# Substitutions in a minibinder against NsrR

NsrR is a helix-turn-helix transcriptional regulator from Pseudomonadota. The site addressed here spans a helical surface and the strands and loops beside it, and the binder is a helical protein of 82 residues.

Target sequence: MRLTLHTDYALRLLMLLAAEPGRRHTIEEIAARYAIARNHLTKVALRLSQAGFVRSLRGRHGGLELARPPAAINLGAVVRATEDNFALVECFDAARNGCVITAACGLKGPLQEALTAFLATLDRYSLEDLVKARPAGRALRRVLAATQPGNA

Starting binder sequence: SAEVERVLQSAMDRLAAVDEKDLEAQLRILRTYARAIKRAKREYEENGGDDQALIDLMQNFIEMGEDMIDEYEAAIEAERNQ

Predicted complex (target, then binder):
């Protein structure tokens, strides 16, 4: 099972905001820090704002901040918000289902149970759990801090 | 609410489709999005809409959009100046 880059970028954005509260985090700064295309990050920020996880930092030319405390941001909720219809196979996507064996296929039920279990597992964790328990997040920030944007 | 979601989804789809280096195209998409949300909020309030959660959501989208527009304008200006 693979999450989209959209969800990966959303989690990275939220972790940065939780790890460095009170700092100004603009789209430009985040995009440069994670080597993410600006349009991709803008799209992610719009979706997270719609879902109630981020908002504009008030003040002059503000940037982003969390709209809720990290402890109140459920990881299952983030994944549900950023995985549009979360279809593992064509038969989960009713609008695009082209599978000719859907009615006879014994695979749909078990895959739906696996997806449900996956999300139920994430429902036990908050963004705070990730930020406080993640030595890897500190290592990643150290690697990104050493970057030049340059392939020059 | 359904109109707000439709406007957001359109903006996200268009942003995913444009060239990542074409900041002016991305800015045009954001301006279109921001205008649509402002219009939707104005019409809702003028028609007597009083759902405060929806009003606050639309206001947050407007503020996010305006800040993003300002960032894009600054980035475009910086590119012109080298």
């Amino acid at each position: 099972m693979r999450l989209t880059l959209h969800t990966d970028y959303a989690l990275r954005l939220l972790m940065l905001l939780a790890a460095e509260p009170g700092r100004r985090h603009t789209i430009e700064e985040i995009a440069a820090r994670y080597a993410i295309a600006r349009n991709h990050l803008t799209k992610v920020a719009l979706r997270l704002s719609q879902a109630g996880f981020v908002r504009s930092l008030r003040g002059r030319h503000g940037g982003l901040e969390l709209a809720r405390p990290p402890a109140a941001i459920n990881l299952g909720a983030v994944v549900r918000a950023t995985e549009d219809n979360f279809a593992l196979v064509e038969c989960f996507d009713a609008a695009r289902n082209g599978c000719v064996i859907t009615a006879a296929c014994g695979l749909k039920g078990p895959l739906q149970e696996a997806l449900t279990a996956f999300l139920a597992t994430l429902d036990r964790y908050s963004l705070e759990d990730l930020v406080k328990a993640r030595p890897a997040g500190r290592a990643l920030r150290r690697v990104l801090a050493a970057t030049q944007p340059g392939n020059a | 609410s359904a109109e707000v979601e439709r406007v957001l989804q359109s903006a996200m789809d268009r942003l995913a489709a444009v060239d990542e280096k074409d900041l002016e195209a991305q800015l045009r998409i954001l301006r279109t999005y921001a205008r649509a949300i402002k219009r939707a909020k104005r019409e809702y309030e003028e028609n007597g809409g009083d759902d405060q959660a929806l009003i606050d959501l639309m206001q947050n989208f407007i503020e996010m959009g305006e800040d993003m527009i300002d960032e894009y304008e600054a980035a475009i200006e910086a590119e012109r100046n080298q």

The target's helices supply I27, T42, A45 and L46, along with polar and charged residues such as E28, R38, N39, K43, R47, S49 and Q50. Its strands add V54 to L57, G63 and L64, and a loop carries R58.

Everything said here about structures and binding comes from computed models, not from measurements. Each mutant is compared with its parent, the best design up to that point. Substitutions always refer to the binder.

## E71R

E71R is predicted to be very harmful. In the parent, E71 on helix 3 rests against target T26 and I27 and hydrogen bonds to the backbone of I27 and E28. The mutant cannot be placed reliably on the target. A likely reason is that a carboxylate can accept hydrogen bonds from backbone amides, whereas an arginine side chain cannot.

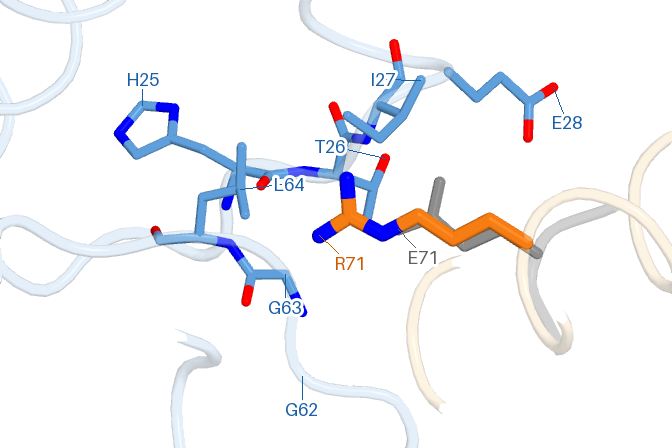
E71R laid onto the parent's pose near target T26, I27 and E28, with the old side chain gray, the new one orange and target residues blue. Each close-up shows one of several predicted models, with close polar atoms joined by dashes; some don't hold up in repeat predictions, and the text doesn't count them.

## M68Y

With M68Y, the modelled interaction gets much weaker. M68 on helix 3 lies against target I27, T42, A45 and L46, a largely nonpolar patch suited to a flexible, hydrophobic side chain. The tyrosine mutant yields no dependable binding mode, perhaps because the rigid ring and its hydroxyl fit this patch poorly.

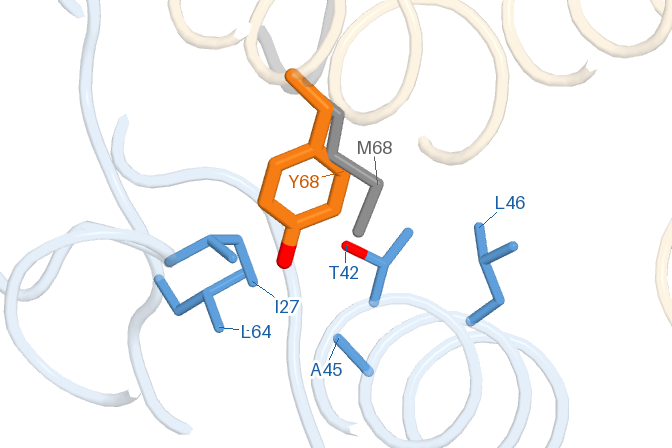
M68Y laid onto the parent's pose among target I27, T42, A45 and L46.

## D67Y

Predicted affinity is much higher with D67Y, and this mutant becomes the parent. D67 on helix 3 hydrogen bonds to target S56. The tyrosine reaches farther, hydrogen bonding to the backbone of target I27 and lying against I27, S56, G63 and L64. Several other contacts shift, including a new backbone hydrogen bond between binder E63 and target S56. The gain probably comes from covering more surface while keeping a polar anchor.

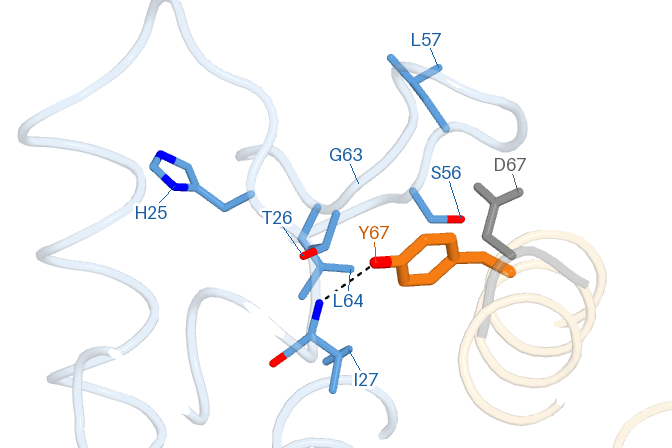
D67Y with target I27, S56, G63 and L64.

## E5F

E5F leaves predicted affinity about where it was. E5 on helix 1 forms a salt bridge with target R47, which the phenylalanine exchanges for contact with target Q50. The two interactions may be of similar value, or neither may matter much. The parent keeps E5.

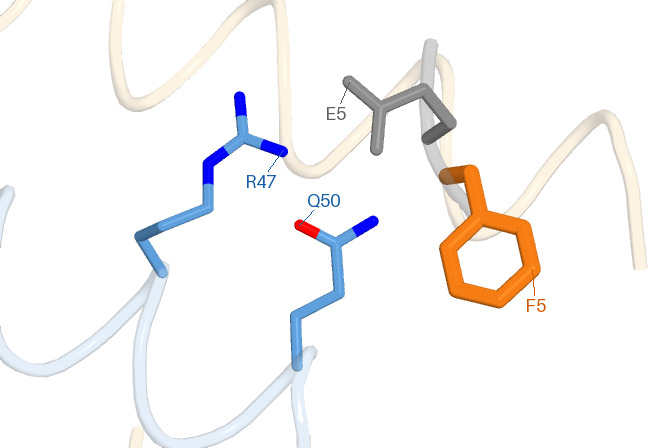
E5F beside target R47 and Q50.

## Y67E

The modelled interaction gets far weaker with Y67E. Glutamate touches only target G62, giving up the tyrosine's hydrogen bond to target I27 and its packing across I27, S56, G63 and L64. The bond between binder E63 and target S56 also disappears. Both acidic residues thus fare much worse than tyrosine, suggesting that this spot rewards the ring's reach and broad surface.

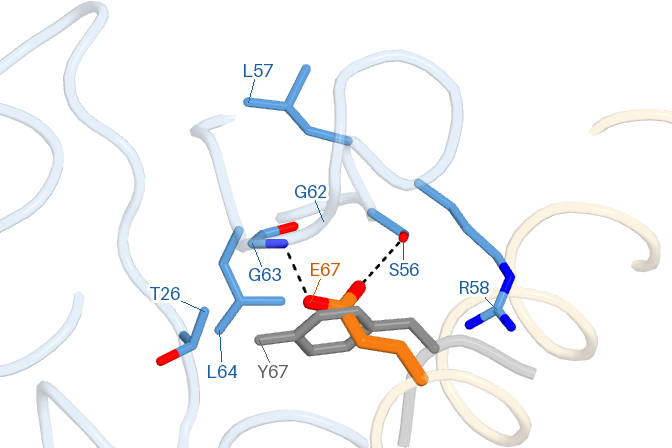
Y67E with target S56, G62, G63 and L64.

## M64L

M64L is predicted to be harmless, but offers no gain and is not kept. Binder M64 on helix 3 stretches across target S49, V54, R55, S56 and L64, whereas leucine contacts target L46. Binder M68 also picks up L46, and binder L15 meets target T42. This alternative packing may compensate for the contacts lost along the strands.

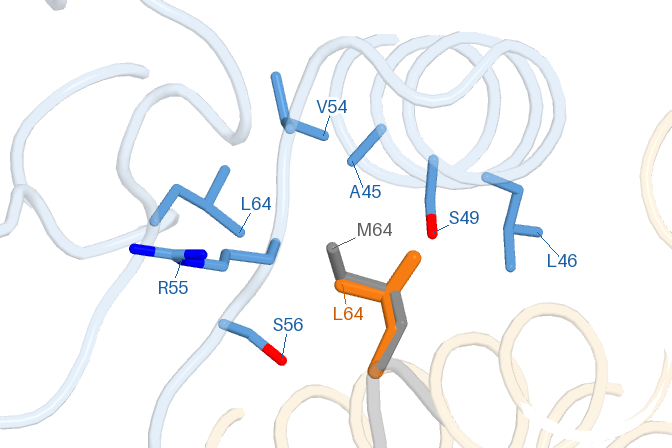
Binder M64L with target L46, S49, V54, R55, S56 and L64.

## L23S/E71R

Together, L23S/E71R give a much lower predicted affinity. L23 on helix 2 only grazes target R38, and serine makes no consistent contact. R71 finds a salt bridge with target E28, but forfeits the glutamate's hydrogen bonds to the I27 and E28 backbone and its salt bridge with target R38. Since E71R alone is very harmful in the starting design's model, it is the likelier cause, though L23S is not tested separately.

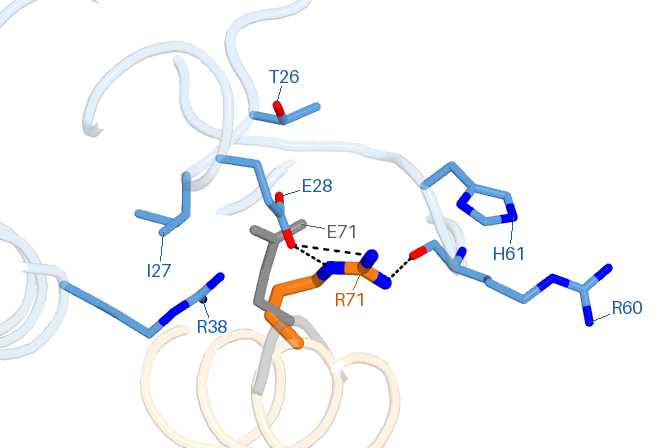
E71R with target T26, I27, E28 and R38.

## E66K

The modelled interaction is essentially unchanged by E66K, and the parent stays. E66 on helix 3 lies against target R58 and forms a salt bridge with it. Lysine keeps the contact while bringing two positive charges together. Tolerance of this reversal suggests that the salt bridge contributes little, as is common where water can screen charges.

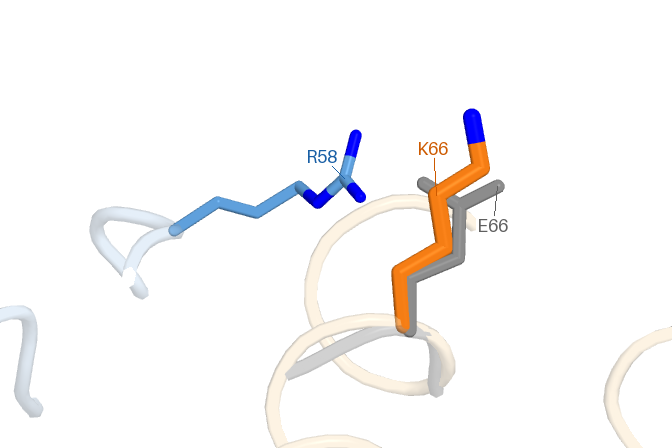
E66K next to target R58.

## M68Y

M68Y, now on the parent carrying Y67, is predicted to be strongly harmful. Tyrosine retains the methionine's contacts with target I27, T42 and A45 and adds L46, so the local contacts do not explain the result. Elsewhere, binder E5 and L8 lose target R47, and binder E63 loses its bond to target S56. The bulkier ring may be nudging the binder out of its preferred position.

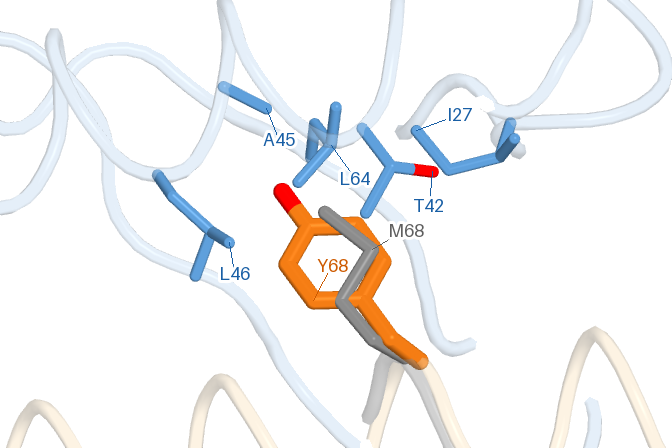
M68Y with target I27, T42, A45 and L46.

## M64N

Predicted affinity is far lower with M64N. The methionine's packing on target S49, V54, R55, S56 and L64 gives way to a complex too uncertain to interpret. Leucine is tolerated here and is close to asparagine in size, so the loss of hydrophobic character is the probable cause.

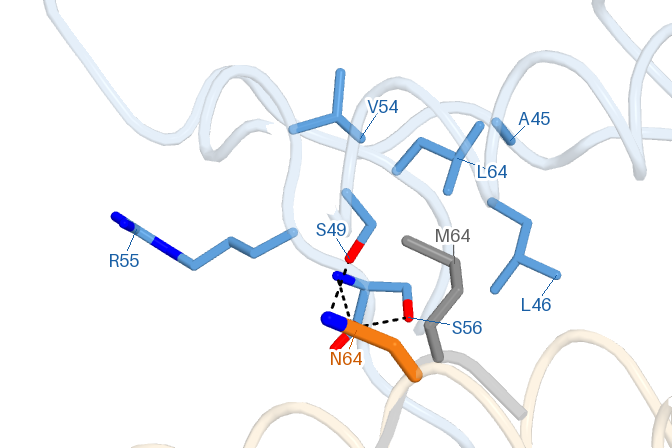
Binder M64N with target S49, V54, R55, S56 and L64.

## Y67H/E71T

Y67H/E71T makes the modelled interaction much weaker. In the parent, Y67 and E71 both hydrogen bond to the backbone of target I27, and E71 also engages target E28 and R38. The mutant has no reliable placement. Both new side chains are shorter and may fail to reach these partners, but their separate effects are unknown.

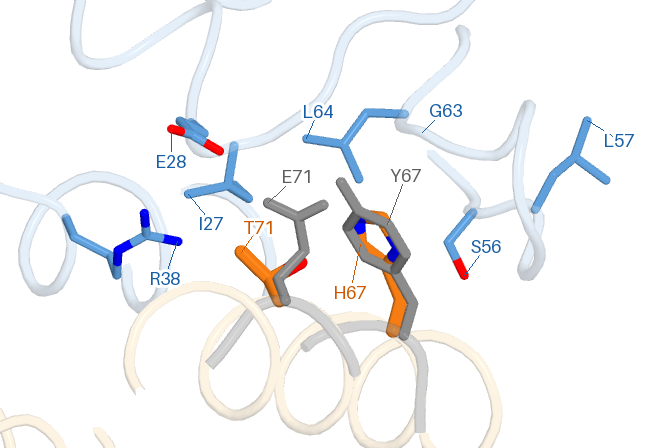
Y67H/E71T laid onto the parent's pose near target I27, E28, R38 and S56.

## D70E

D70E is predicted to be neutral and is not carried forward. D70 on helix 3 forms a salt bridge with target R58, while the longer glutamate finds no lasting partner on the target. As with E66K, giving up one charge pair with R58 appears to cost little.

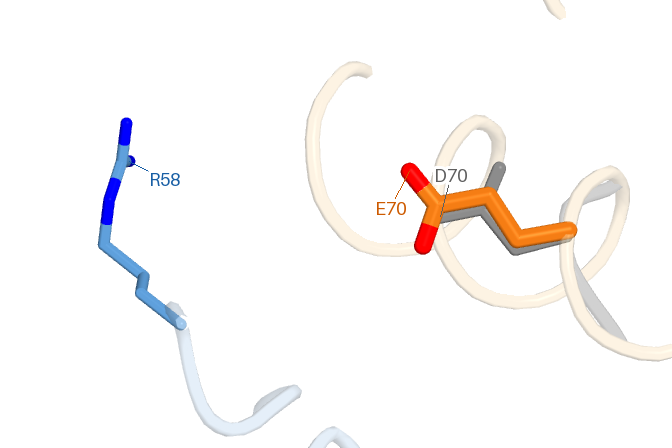
D70E next to target R58.

## L57M/M68L

L57M/M68L is predicted to be helpful, and both substitutions pass into the parent. On helix 3, binder L57 rests on target Q50, which methionine only brushes. L68 keeps the contacts of M68 with target I27 and T42 and trades A45 for L46. A branched, less flexible side chain may suit that patch, although neither substitution can be credited individually.

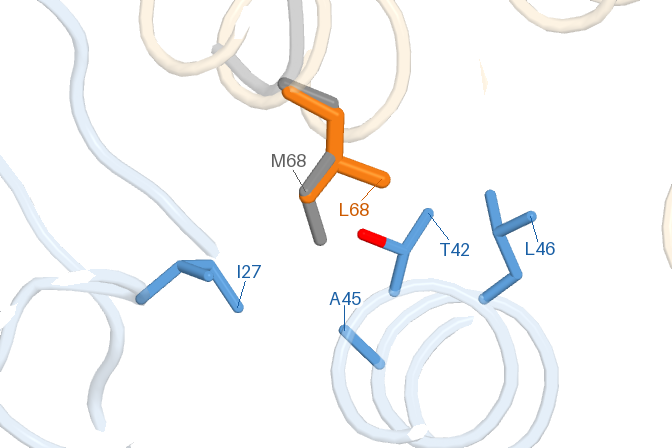
M68L with target I27, T42, A45 and L46.

## Q26R/E63S

The Q26R/E63S mutant has a much lower predicted affinity. Q26 on helix 2 hardly reaches target N39, whereas arginine lies against it and forms a hydrogen bond. S63 on helix 3 preserves the backbone hydrogen bond to target S56. These local contacts do not account for the drop. Farther away, binder E5, M12 and E20 lose target R47, H6 and A37, respectively, which may reflect a shift caused by either substitution or both.

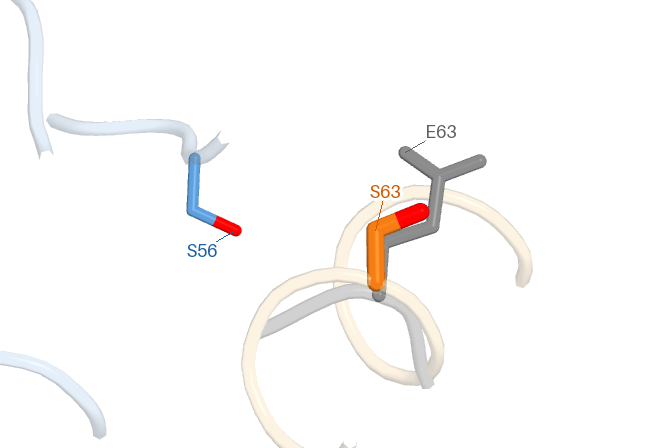
E63S beside target S56.

## M12S

M12S makes little difference to predicted affinity, and the parent retains methionine. M12 on helix 1 touches target H6, K43 and R47, while the small serine reaches only K43. The lost packing is against polar residues and appears dispensable.

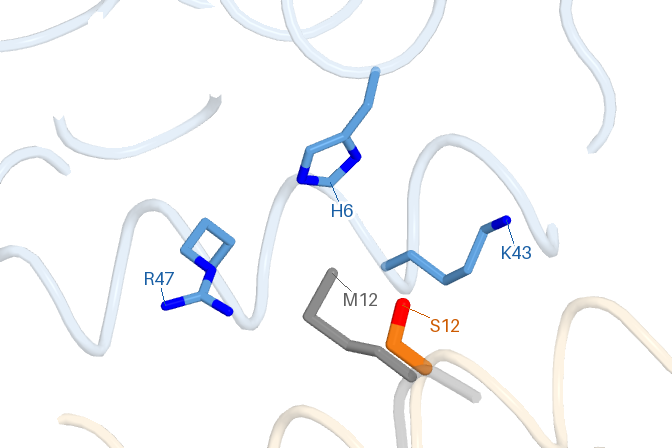
M12S with target H6, K43 and R47.

## L15A

With L15A, the modelled interaction gets far weaker. L15 on helix 1 lies against target K43 in the parent, and trimming it to alanine leaves the binder without a trustworthy position on the target. That contact alone hardly explains so large an effect. Leucine may help seat helix 1 or support the binder's own fold.

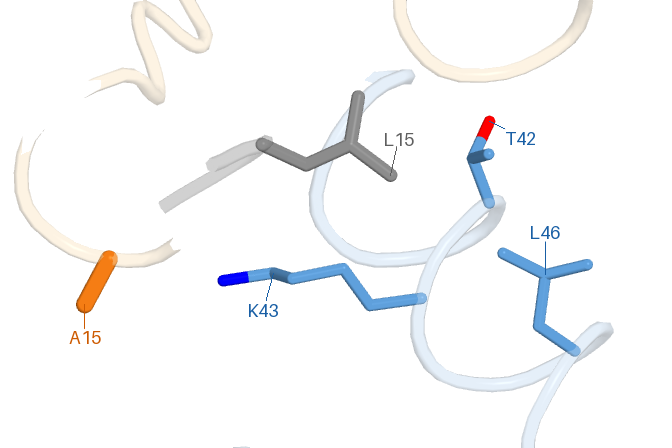
L15A laid onto the parent's pose near target T42, K43 and L46.

## E63L

E63L is predicted to be harmless, without improving on the parent, which keeps E63. Leucine makes the same backbone hydrogen bond to target S56 as glutamate. Serine preserves it too, as expected of a bond that does not use the binder's side chain. This tolerance casts suspicion on Q26R in the earlier pair, without isolating it.

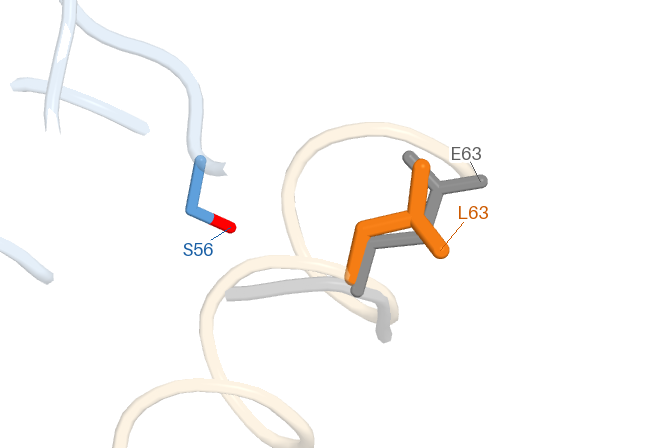
E63L beside target S56.

## F61M

The modelled interaction gets stronger with F61M, and the substitution is kept. F61 on helix 3 contacts target S49 and Q50, while methionine retains only Q50. Elsewhere, binder L15, Q26 and L30 gain packing on target T42, N39 and L46, respectively, although binder N60 loses a hydrogen bond to target S49. Replacing the rigid ring with a slimmer chain may let helices 1 and 2 settle closer to the target.

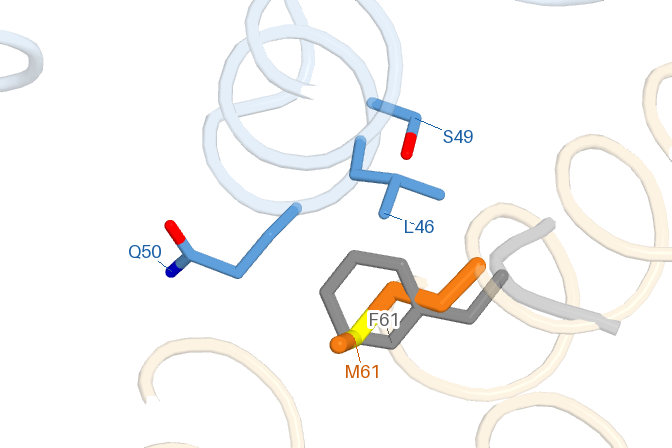
F61M with target L46, S49 and Q50.

## The resulting design

The best design of the series carries L57M/F61M/D67Y/M68L. Its predicted affinity is much higher than that of the starting design, and its interface is modelled with confidence.

Final binder sequence: SAEVERVLQSAMDRLAAVDEKDLEAQLRILRTYARAIKRAKREYEENGGDDQALIDMMQNMIEMGEYLIDEYEAAIEAERNQ

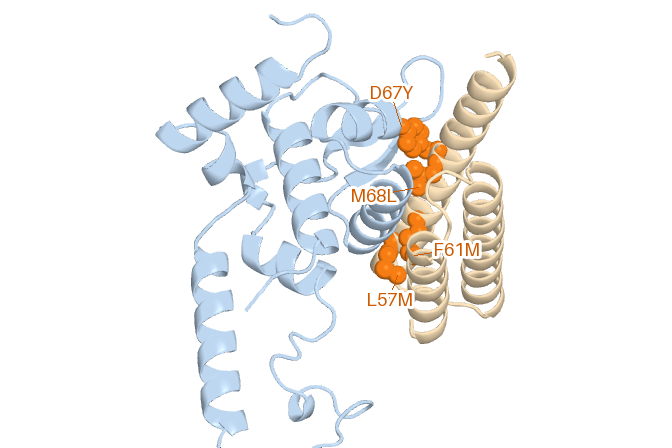
The whole final complex, with the target pale blue, the binder pale orange and the side chains that differ from the start shown as orange spheres.

## What the predictions favor against NsrR

Helix 3 of the binder carries most of the modelled interface. The predictions favor tyrosine at position 67, covering target S56, G63 and L64 while bonding to the I27 backbone, and glutamate at 71, engaging the backbone of target I27 and E28 and the charge of R38. Nearby, they favor hydrophobic side chains without rings: methionine or leucine at 64, leucine at 68 (tested only together with methionine at 57), and methionine over phenylalanine at 61. On helix 1, leucine at 15 is worth preserving.

The models argue against acidic residues at binder position 67, arginine at 71, tyrosine at 68, asparagine at 64 and alanine at 15, as well as the pairs Y67H/E71T and Q26R/E63S. Positions 5, 12, 63, 66 and 70 each tolerate the single substitution tried there. Overall, well-fitted hydrophobic packing and hydrogen bonds to the target's backbone appear to matter more for predicted affinity than individual salt bridges to target R47 or R58.